The target was a gamma-butyrobetaine hydroxylase-like N-terminal domain-containing protein from Hyphomicrobiales. Its site spanned helices, strands and loops, and mixed arginines and acidic residues with isoleucines, a proline and a tyrosine.

Target sequence: MTPLQLKLKPERRTLAITWEGGDISLLPASELRRRSRAAQAVRASLDGRETDFDDVMVTGIEPIGSYAVRLVFSDGHDRGIYPWQYLREIADSLA

Starting antibody Fv: VH: QVQLQQSGPRLVRPSQTLSLTCAISGDSVSSSSSVWSWIRQSPSRGLEWLGRTSYKSRWKDDYAVSVKSRITVNPDTSRNQFTLQLNSVTPEDTALYYCARGGDRSSSGEFYFDYWGQGTLVTVSS VL: QSALTQPASVSGSPGQSITISCTGTSSVAGYLPFLSWYQQHPDKAPKVLLYEVSKRPSGVSSRFSGSKSGNTASLTISGLQAEDQADYHCSSLADDYTLVFGGGTKLTVL

Predicted starting complex, target first:
Amino acid sequence: MTPLQLKLKPERRTLAITWEGGDISLLPASELRRRSRAAQAVRASLDGRETDFDDVMVTGIEPIGSYAVRLVFSDGHDRGIYPWQYLREIADSLA
Amino acid sequence: QVQLQQSGPRLVRPSQTLSLTCAISGDSVSSSSSVWSWIRQSPSRGLEWLGRTSYKSRWKDDYAVSVKSRITVNPDTSRNQFTLQLNSVTPEDTALYYCARGGDRSSSGEFYFDYWGQGTLVTVSS
Amino acid sequence: QSALTQPASVSGSPGQSITISCTGTSSVAGYLPFLSWYQQHPDKAPKVLLYEVSKRPSGVSSRFSGSKSGNTASLTISGLQAEDQADYHCSSLADDYTLVFGGGTKLTVL
Repeated sequence: MTPLQLKLKPERRTLAITWEGGDISLLPASELRRRSRAAQAVRASLDGRETDFDDVMVTGIEPIGSYAVRLVFSDGHDRGIYPWQYLREIADSLA
Repeated sequence: QVQLQQSGPRLVRPSQTLSLTCAISGDSVSSSSSVWSWIRQSPSRGLEWLGRTSYKSRWKDDYAVSVKSRITVNPDTSRNQFTLQLNSVTPEDTALYYCARGGDRSSSGEFYFDYWGQGTLVTVSS
Repeated sequence: QSALTQPASVSGSPGQSITISCTGTSSVAGYLPFLSWYQQHPDKAPKVLLYEVSKRPSGVSSRFSGSKSGNTASLTISGLQAEDQADYHCSSLADDYTLVFGGGTKLTVL
């Protein structure tokens, strides 16, 4: 499952993904940030407390090979690596 | 041509701090395209990544959960080196310690180790 | 136990091909495209053989090749030579942004 295009909407709060086959997914930055696996692992080790990501924006999109992106967020989080399959899982869970 | 040269004591007593140095030639510790790691090897646990430091706009550190409360990796730009500091050591910290470079952070290079130091066997014993 | 599982040992004869497997648990399975392989001779530091599953750095013989299927990556060494007798390690990014190593495989060339 490979995206044809990743596009950040102008306010940097929504990532639009065009998939092979023409499907389009719209992923809020807050959900991408909340579902960063590195962030989830830190929360598990710190007692599982949730933080509020409602105002977070995506400030960077960095391709990693042909199979993932790193997303950089306005709160300084840059440890989120999103394989294409994981982006699809997130998109499906929001539908 | 990148080379990593390790130094530091080979015997450390329990409860003390293990300190090792990795001197870099052929690259800069502050290079925004490189990541600087410490890895150890023991018969019981094999190869074990401990942590790393890297520079991109600011210094950033990542540490393995198993040592996160005791480890610090420090860059030293004036000497072009980075150090491992592991506090409160026990005999289970006895291992062969390596420093290593990961490559370009804008690709997958930061997730593999292309250059390694020669290794320093550290024994933690009273 | 490691999130990456390798056989403890494999063996082969000169000229043969052998395959070493590296299987990831759920914490690494989605990140296997970041898997690398290292060769380690006795008393030497590891040396990278492959990164991103199948890419060879400059200077690494084409006798070393890599693949993945499902949750398993494989290192294949063709035309075995005596000098291939060594330990082999796999490594990958895990989902908590840490790096992990497999337990290692000792290759014996008979």

All structures and binding outcomes described here were computed, not measured. Antibody residues are marked heavy or light and numbered sequentially along each chain; unmarked residues belong to the target. Each step altered the parent sequence, the best design up to that point, and only a predicted improvement replaced it.

## Step 1: light Y97R

Light Y97, in CDR-L3, hydrogen-bonded to R70 and lay against R79 and I81. Swapping it for arginine left the predicted hold on the target looser than the parent's. No reliable pose emerged, but a positive charge between two target arginines was probably unwelcome.

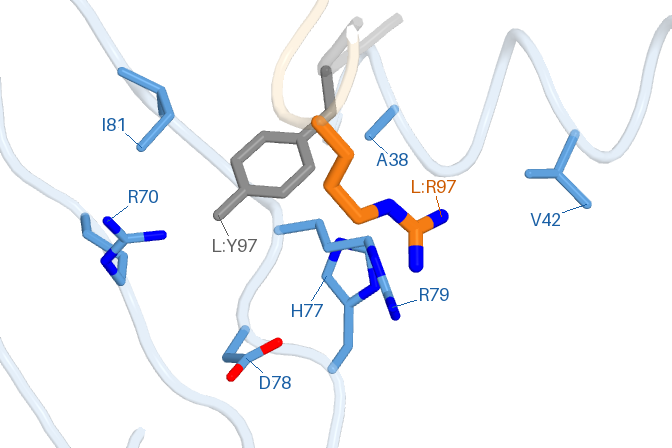
Light Y97R laid onto the earlier pose near R70, R79 and I81, with the old side chain gray, the new one orange and target residues blue. Throughout, dashed lines are the polar contacts of just the one model drawn; the discussion ignores those that don't recur across predictions.

## Step 2: light D96N

Light D96 only grazed A38 and A41. Following its swap to asparagine, the antibody was predicted to bind about as tightly as the parent. The asparagine rested on A41 and hydrogen-bonded to the backbones of R37 and A41. Light Y31 meanwhile lost its bond to the I81 backbone, perhaps cancelling any gain.

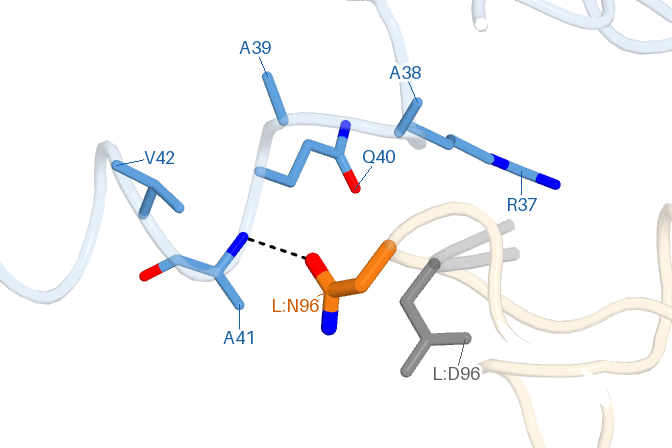
Light D96N beside R37, A38 and A41.

## Step 3: heavy E110Y

Heavy E110, in CDR-H3, formed a salt bridge with R70. Relative to the parent, tyrosine here made a poorer predicted binder. Its placement was uncertain, though the loss of a counter-charge for R70 was a plausible cause.

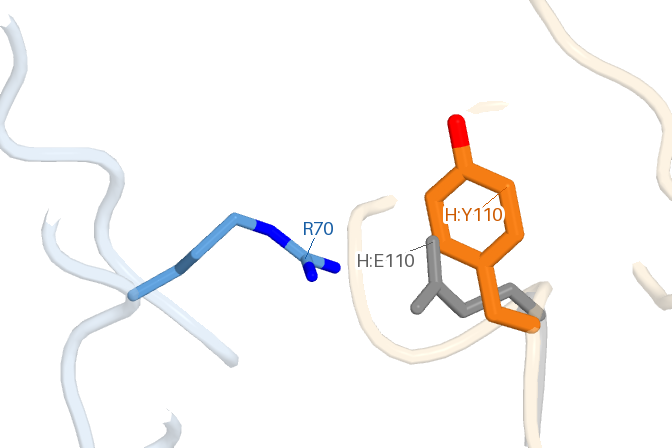
Heavy E110Y laid onto the earlier pose beside R70.

## Step 4: heavy K56G

Heavy K56, in CDR-H2, paired with E62. With glycine in its place, modelled engagement was preserved. Glycine made no lasting contact, suggesting that this salt bridge contributed little, as is common where water competes for the charges.

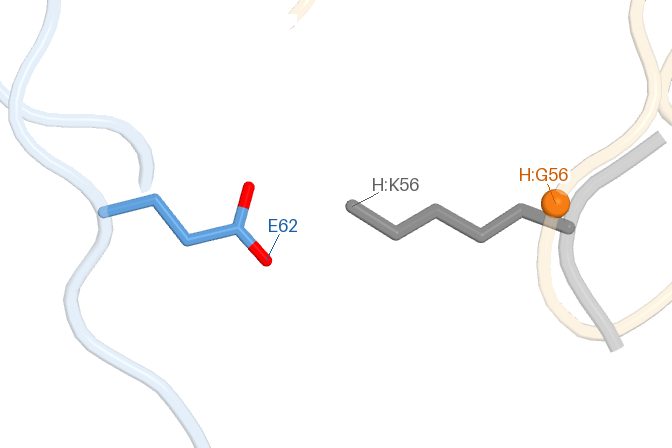
Heavy K56G near E62.

## Step 5: light Y31F/E52M

Light Y31, in CDR-L1, contacted R37, I81 and P83 and hydrogen-bonded to the I81 backbone, while light E52, in CDR-L2, lay against Y67. Assessed with phenylalanine and methionine there, the antibody underperformed the parent in prediction and had no dependable pose. Both swaps removed hydrogen-bonding groups, but neither could be blamed separately.

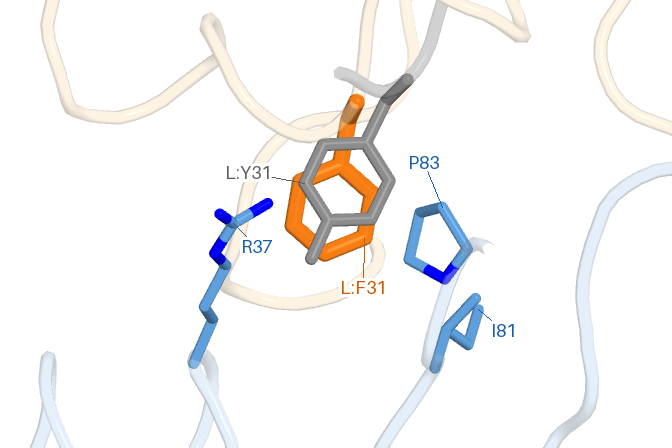
Light Y31F with R37, I81 and P83.

## Step 6: light G30E

Light G30 merely brushed P83. For the glutamate variant, binding was expected to be stronger, and it became the parent sequence. The new side chain formed a salt bridge with R37 and lay against Q85, hydrogen-bonding to it. These gains apparently outweighed the like charge of nearby E89 and the loss of the bridge from heavy K56 to E62.

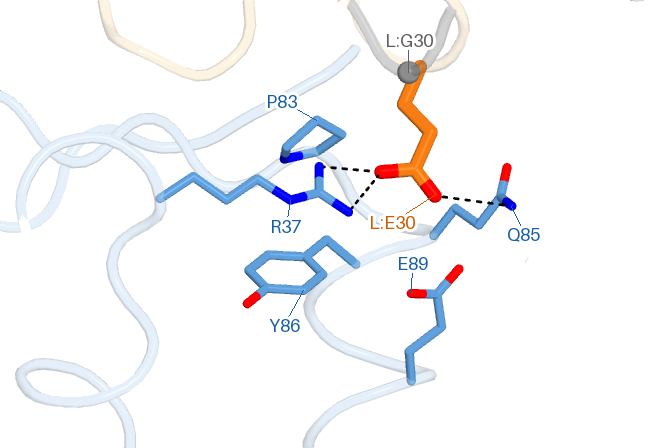
Light G30E among R37, P83, Q85 and E89.

## Step 7: light P33S

Light P33 rested on Y67. Swapping it for serine tightened the predicted hold, and the change was carried forward. Serine still met Y67, while light Y97 lost some packing against R70, so the contacts did not explain the gain. Relief from proline's backbone constraint may have helped CDR-L1 settle.

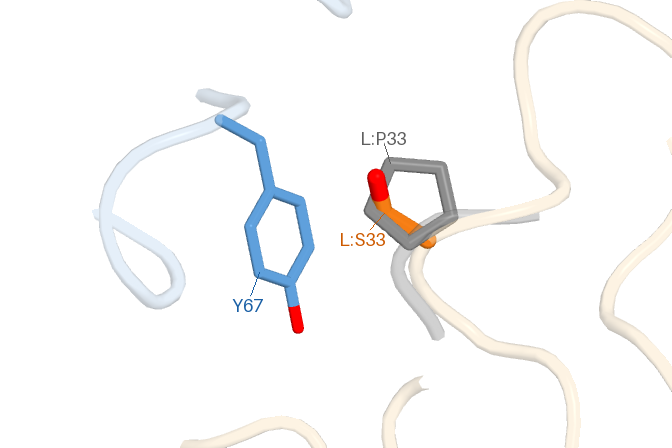
Light P33S beside Y67.

## Step 8: light S33I

Light S33 now lay against Y67. Following a swap to isoleucine, the antibody was predicted to bind less tightly. Isoleucine kept that contact, but light Y31 lost a hydrogen bond to R37 and light F34 lost touch with I81. A side chain branching close to the backbone may have displaced its loop neighbours.

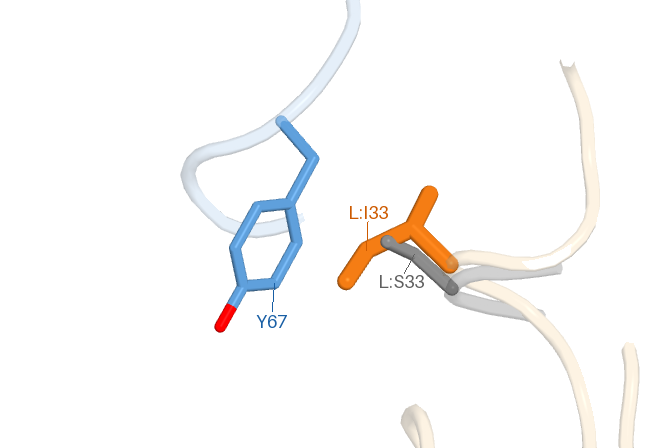
Light S33I beside Y67.

## Step 9: heavy R105S

Heavy R105 made a salt bridge with D78 and a backbone hydrogen bond to R70, whose like charge lay close by. Serine here made an equivalent predicted binder, and the parent stood. The serine had no persistent contact, so lost attraction and relieved repulsion may have balanced.

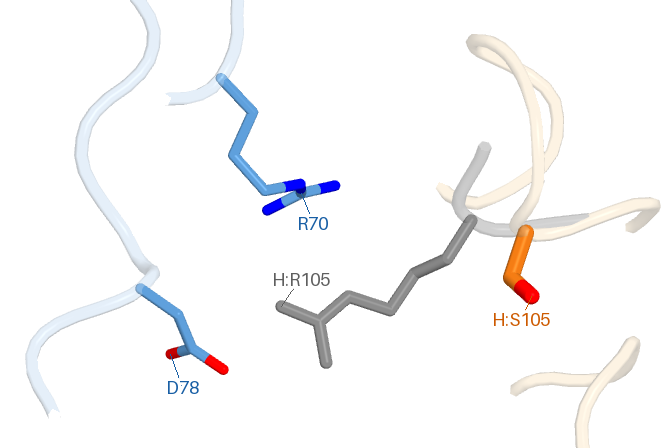
Heavy R105S near R70 and D78.

## Step 10: heavy F111D/light F34Y

Heavy F111 only skimmed R70, whereas light F34 nestled against I64, Y67, A68 and I81. With aspartate and tyrosine in their respective places, predicted engagement was severely impaired. No trustworthy pose resulted. A hydroxyl may have been costly in that nonpolar patch, though the heavy-chain swap could also have been responsible.

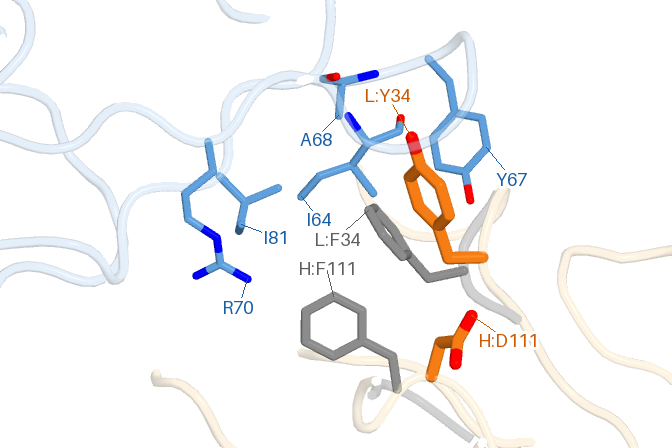
Heavy F111D/light F34Y laid onto the earlier pose near I64, Y67, R70 and I81.

## Step 11: heavy S107T/light F34I

Heavy S107 scarcely reached I64, part of the patch under light F34. With threonine and isoleucine at these positions, the antibody fell far short of the parent in prediction. Threonine made no stable contact, and isoleucine retained only I64, which heavy F111 now also touched. Reduced coverage of the patch was a likely cause, although neither swap was tested alone.

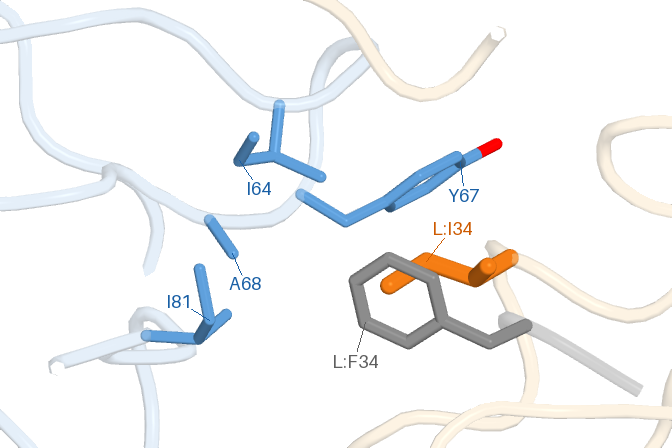
Light F34I with I64, Y67, A68 and I81.

## Step 12: light F34W

Light F34, spanning I64, Y67, A68 and I81, was swapped on its own for tryptophan. Binding was expected to be much weaker than the parent's. The variant could not be placed reliably. Since tryptophan is also aromatic and largely nonpolar, the result suggested a space fitted to the smaller phenyl ring.

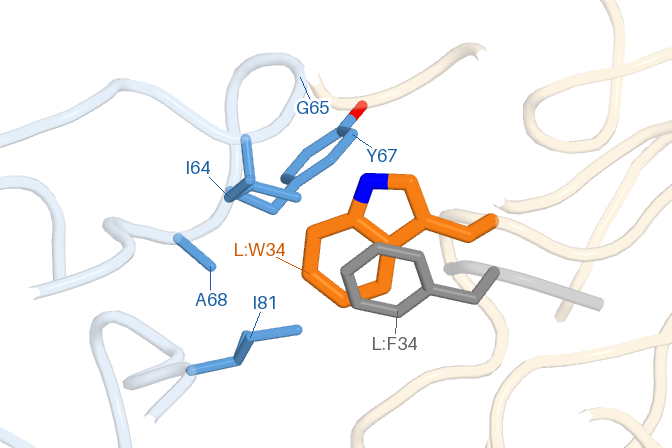
Light F34W with I64, G65, Y67, A68 and I81.

## Step 13: light S33T

Light S33, against Y67, was swapped for threonine. This left the predicted hold far looser, with no convincing pose. Threonine adds only a methyl group but shares isoleucine's branched beta carbon, again suggesting that such branching suited the loop poorly. Why it fared worse than the larger isoleucine remained unexplained.

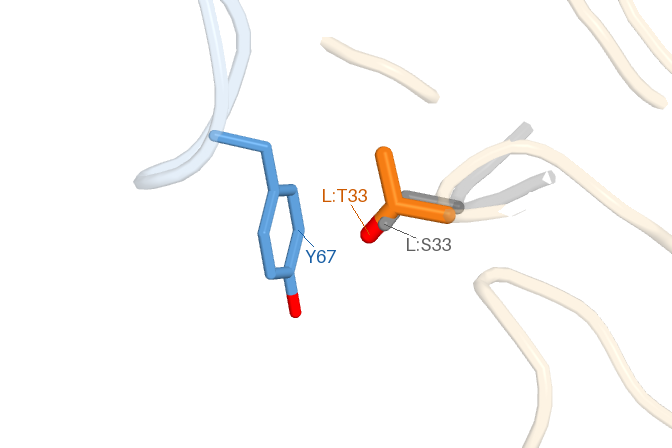
Light S33T beside Y67.

## Step 14: light F34L/Y97R

Light F34 covered the patch around I64 and I81, and light Y97 met R70, R79 and I81. Following swaps to leucine and arginine, the antibody was predicted to bind far less tightly. Its pose was unresolved. Removing two rings that bordered I81 probably hurt, but their shares could not be separated.

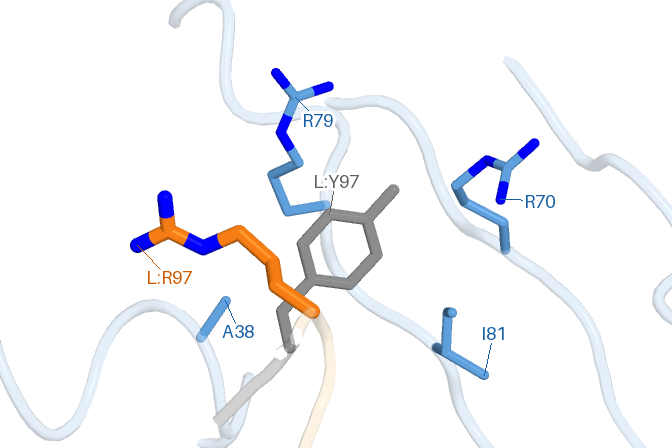
Light Y97R with A38, R70, R79 and I81.

## Step 15: heavy K60S

Heavy K60, in CDR-H2, formed a salt bridge with D78. Relative to the parent, serine made a better predicted binder, and the swap was kept. Serine gave up the bridge and only grazed R79, so the contacts offered no clear explanation. Removing a flexible, positive side chain near R79 may have been worth more than the ion pair.

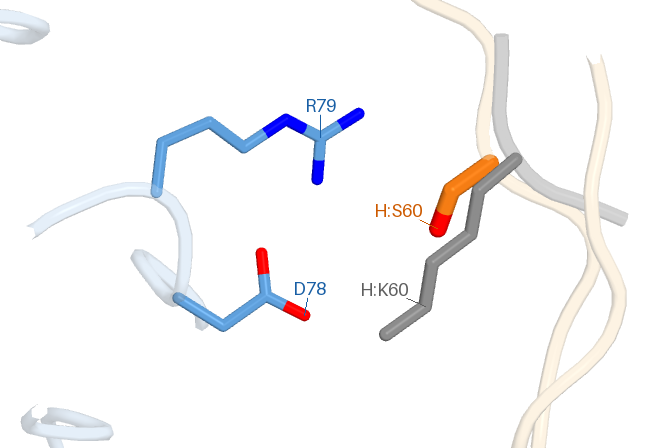
Heavy K60S near D78 and R79.

## Step 16: light Y97R

In the new parent, light Y97 still hydrogen-bonded to R70 and rested on R79 and I81. When it became arginine, modelled engagement was greatly impaired. Again no reliable pose appeared, consistent with this positively charged surface preferring a neutral ring to another cation.

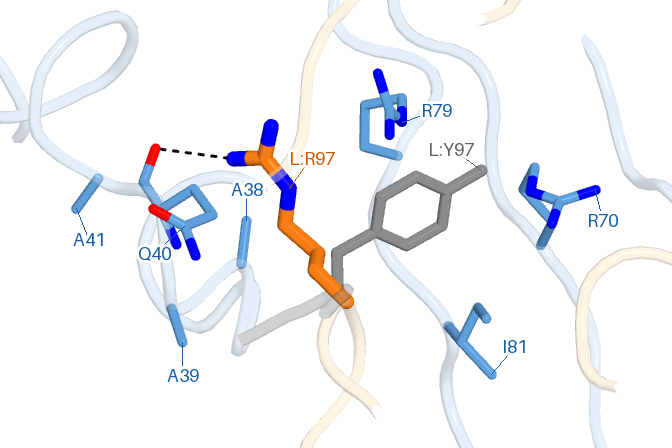
Light Y97R among A38, A41, R70, R79 and I81.

## Step 17: light E52Y

Light E52 both touched and hydrogen-bonded to Y67. Assessed with tyrosine there, the antibody was predicted to underperform the parent by a wide margin. The ring met Y67 without the hydrogen bond. Heavy D61 lost its backbone bond to R79, light Y31 its packing on R37, and light F34 its contact with Y67. New contacts from heavy F111 to I81 and light D96 to the A39 backbone did not compensate. The bulkier residue may have shifted the whole interface.

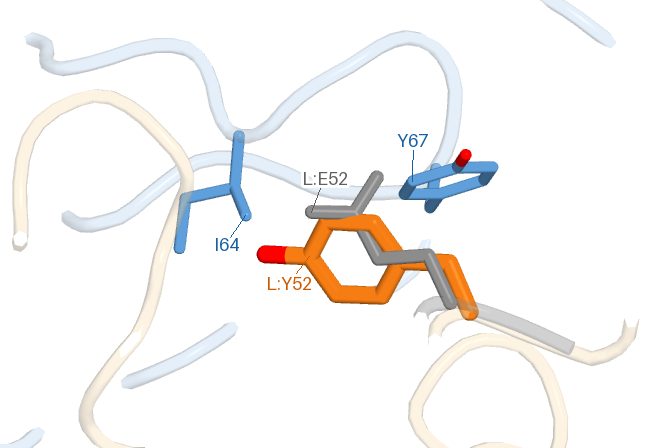
Light E52Y near I64 and Y67.

## Step 18: light S33D/D95L

Light S33 lay against Y67, and light D95 against R37. For the variant with aspartate and leucine, respectively, binding was expected to be stronger, and both swaps were kept. Both contacts persisted, and light L95 made a backbone hydrogen bond with A38, as light D95 had at the start. Light E30 lost its contacts with Q85, and light F34 with A68. Aspartate avoids beta branching, and leucine may have suited the aliphatic stem of R37, but neither could be credited alone.

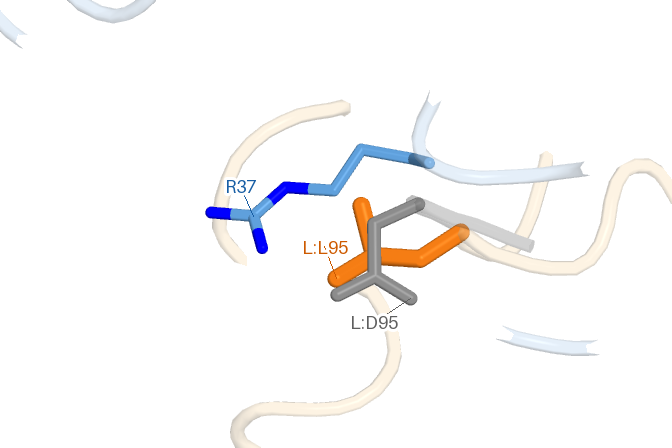
Light D95L beside R37.

## What the predictions favored

The best design carried heavy K60S and light G30E/P33D/D95L. It was predicted to bind far better than the starting antibody, with a confidently modelled interface.

Final sequence: VH: QVQLQQSGPRLVRPSQTLSLTCAISGDSVSSSSSVWSWIRQSPSRGLEWLGRTSYKSRWSDDYAVSVKSRITVNPDTSRNQFTLQLNSVTPEDTALYYCARGGDRSSSGEFYFDYWGQGTLVTVSS VL: QSALTQPASVSGSPGQSITISCTGTSSVAEYLDFLSWYQQHPDKAPKVLLYEVSKRPSGVSSRFSGSKSGNTASLTISGLQAEDQADYHCSSLALDYTLVFGGGTKLTVL

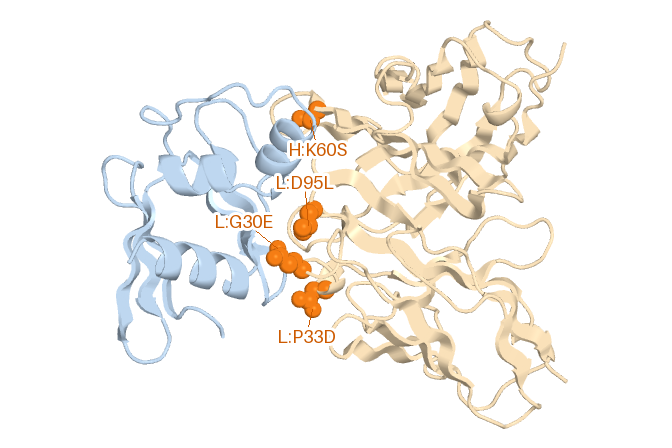
The final complex, with the target pale blue, the antibody pale orange and side chains that differ from the start as orange spheres.

The predictions favored an aromatic cluster around I81: phenylalanine at light 34, tyrosine at light 97 reaching R70, and probably tyrosine at light 31, which was changed only in a pair. Around it they favored acidic partners, with light E30 facing R37, heavy E110 facing R70 and light E52 bonding to Y67. Heavy D61 and heavy D62 held R79 but went untested. Light 33 did best as serine, or as aspartate together with leucine at light 95.

Salt bridges from heavy K56, heavy K60 and heavy R105 to the target's acids were individually dispensable, and serine was preferred at heavy 60. The predictions disfavored arginine at light 97, beta branching at light 33, tyrosine in place of the glutamates at light 52 or heavy 110, and every variant that altered the phenyl ring at light 34.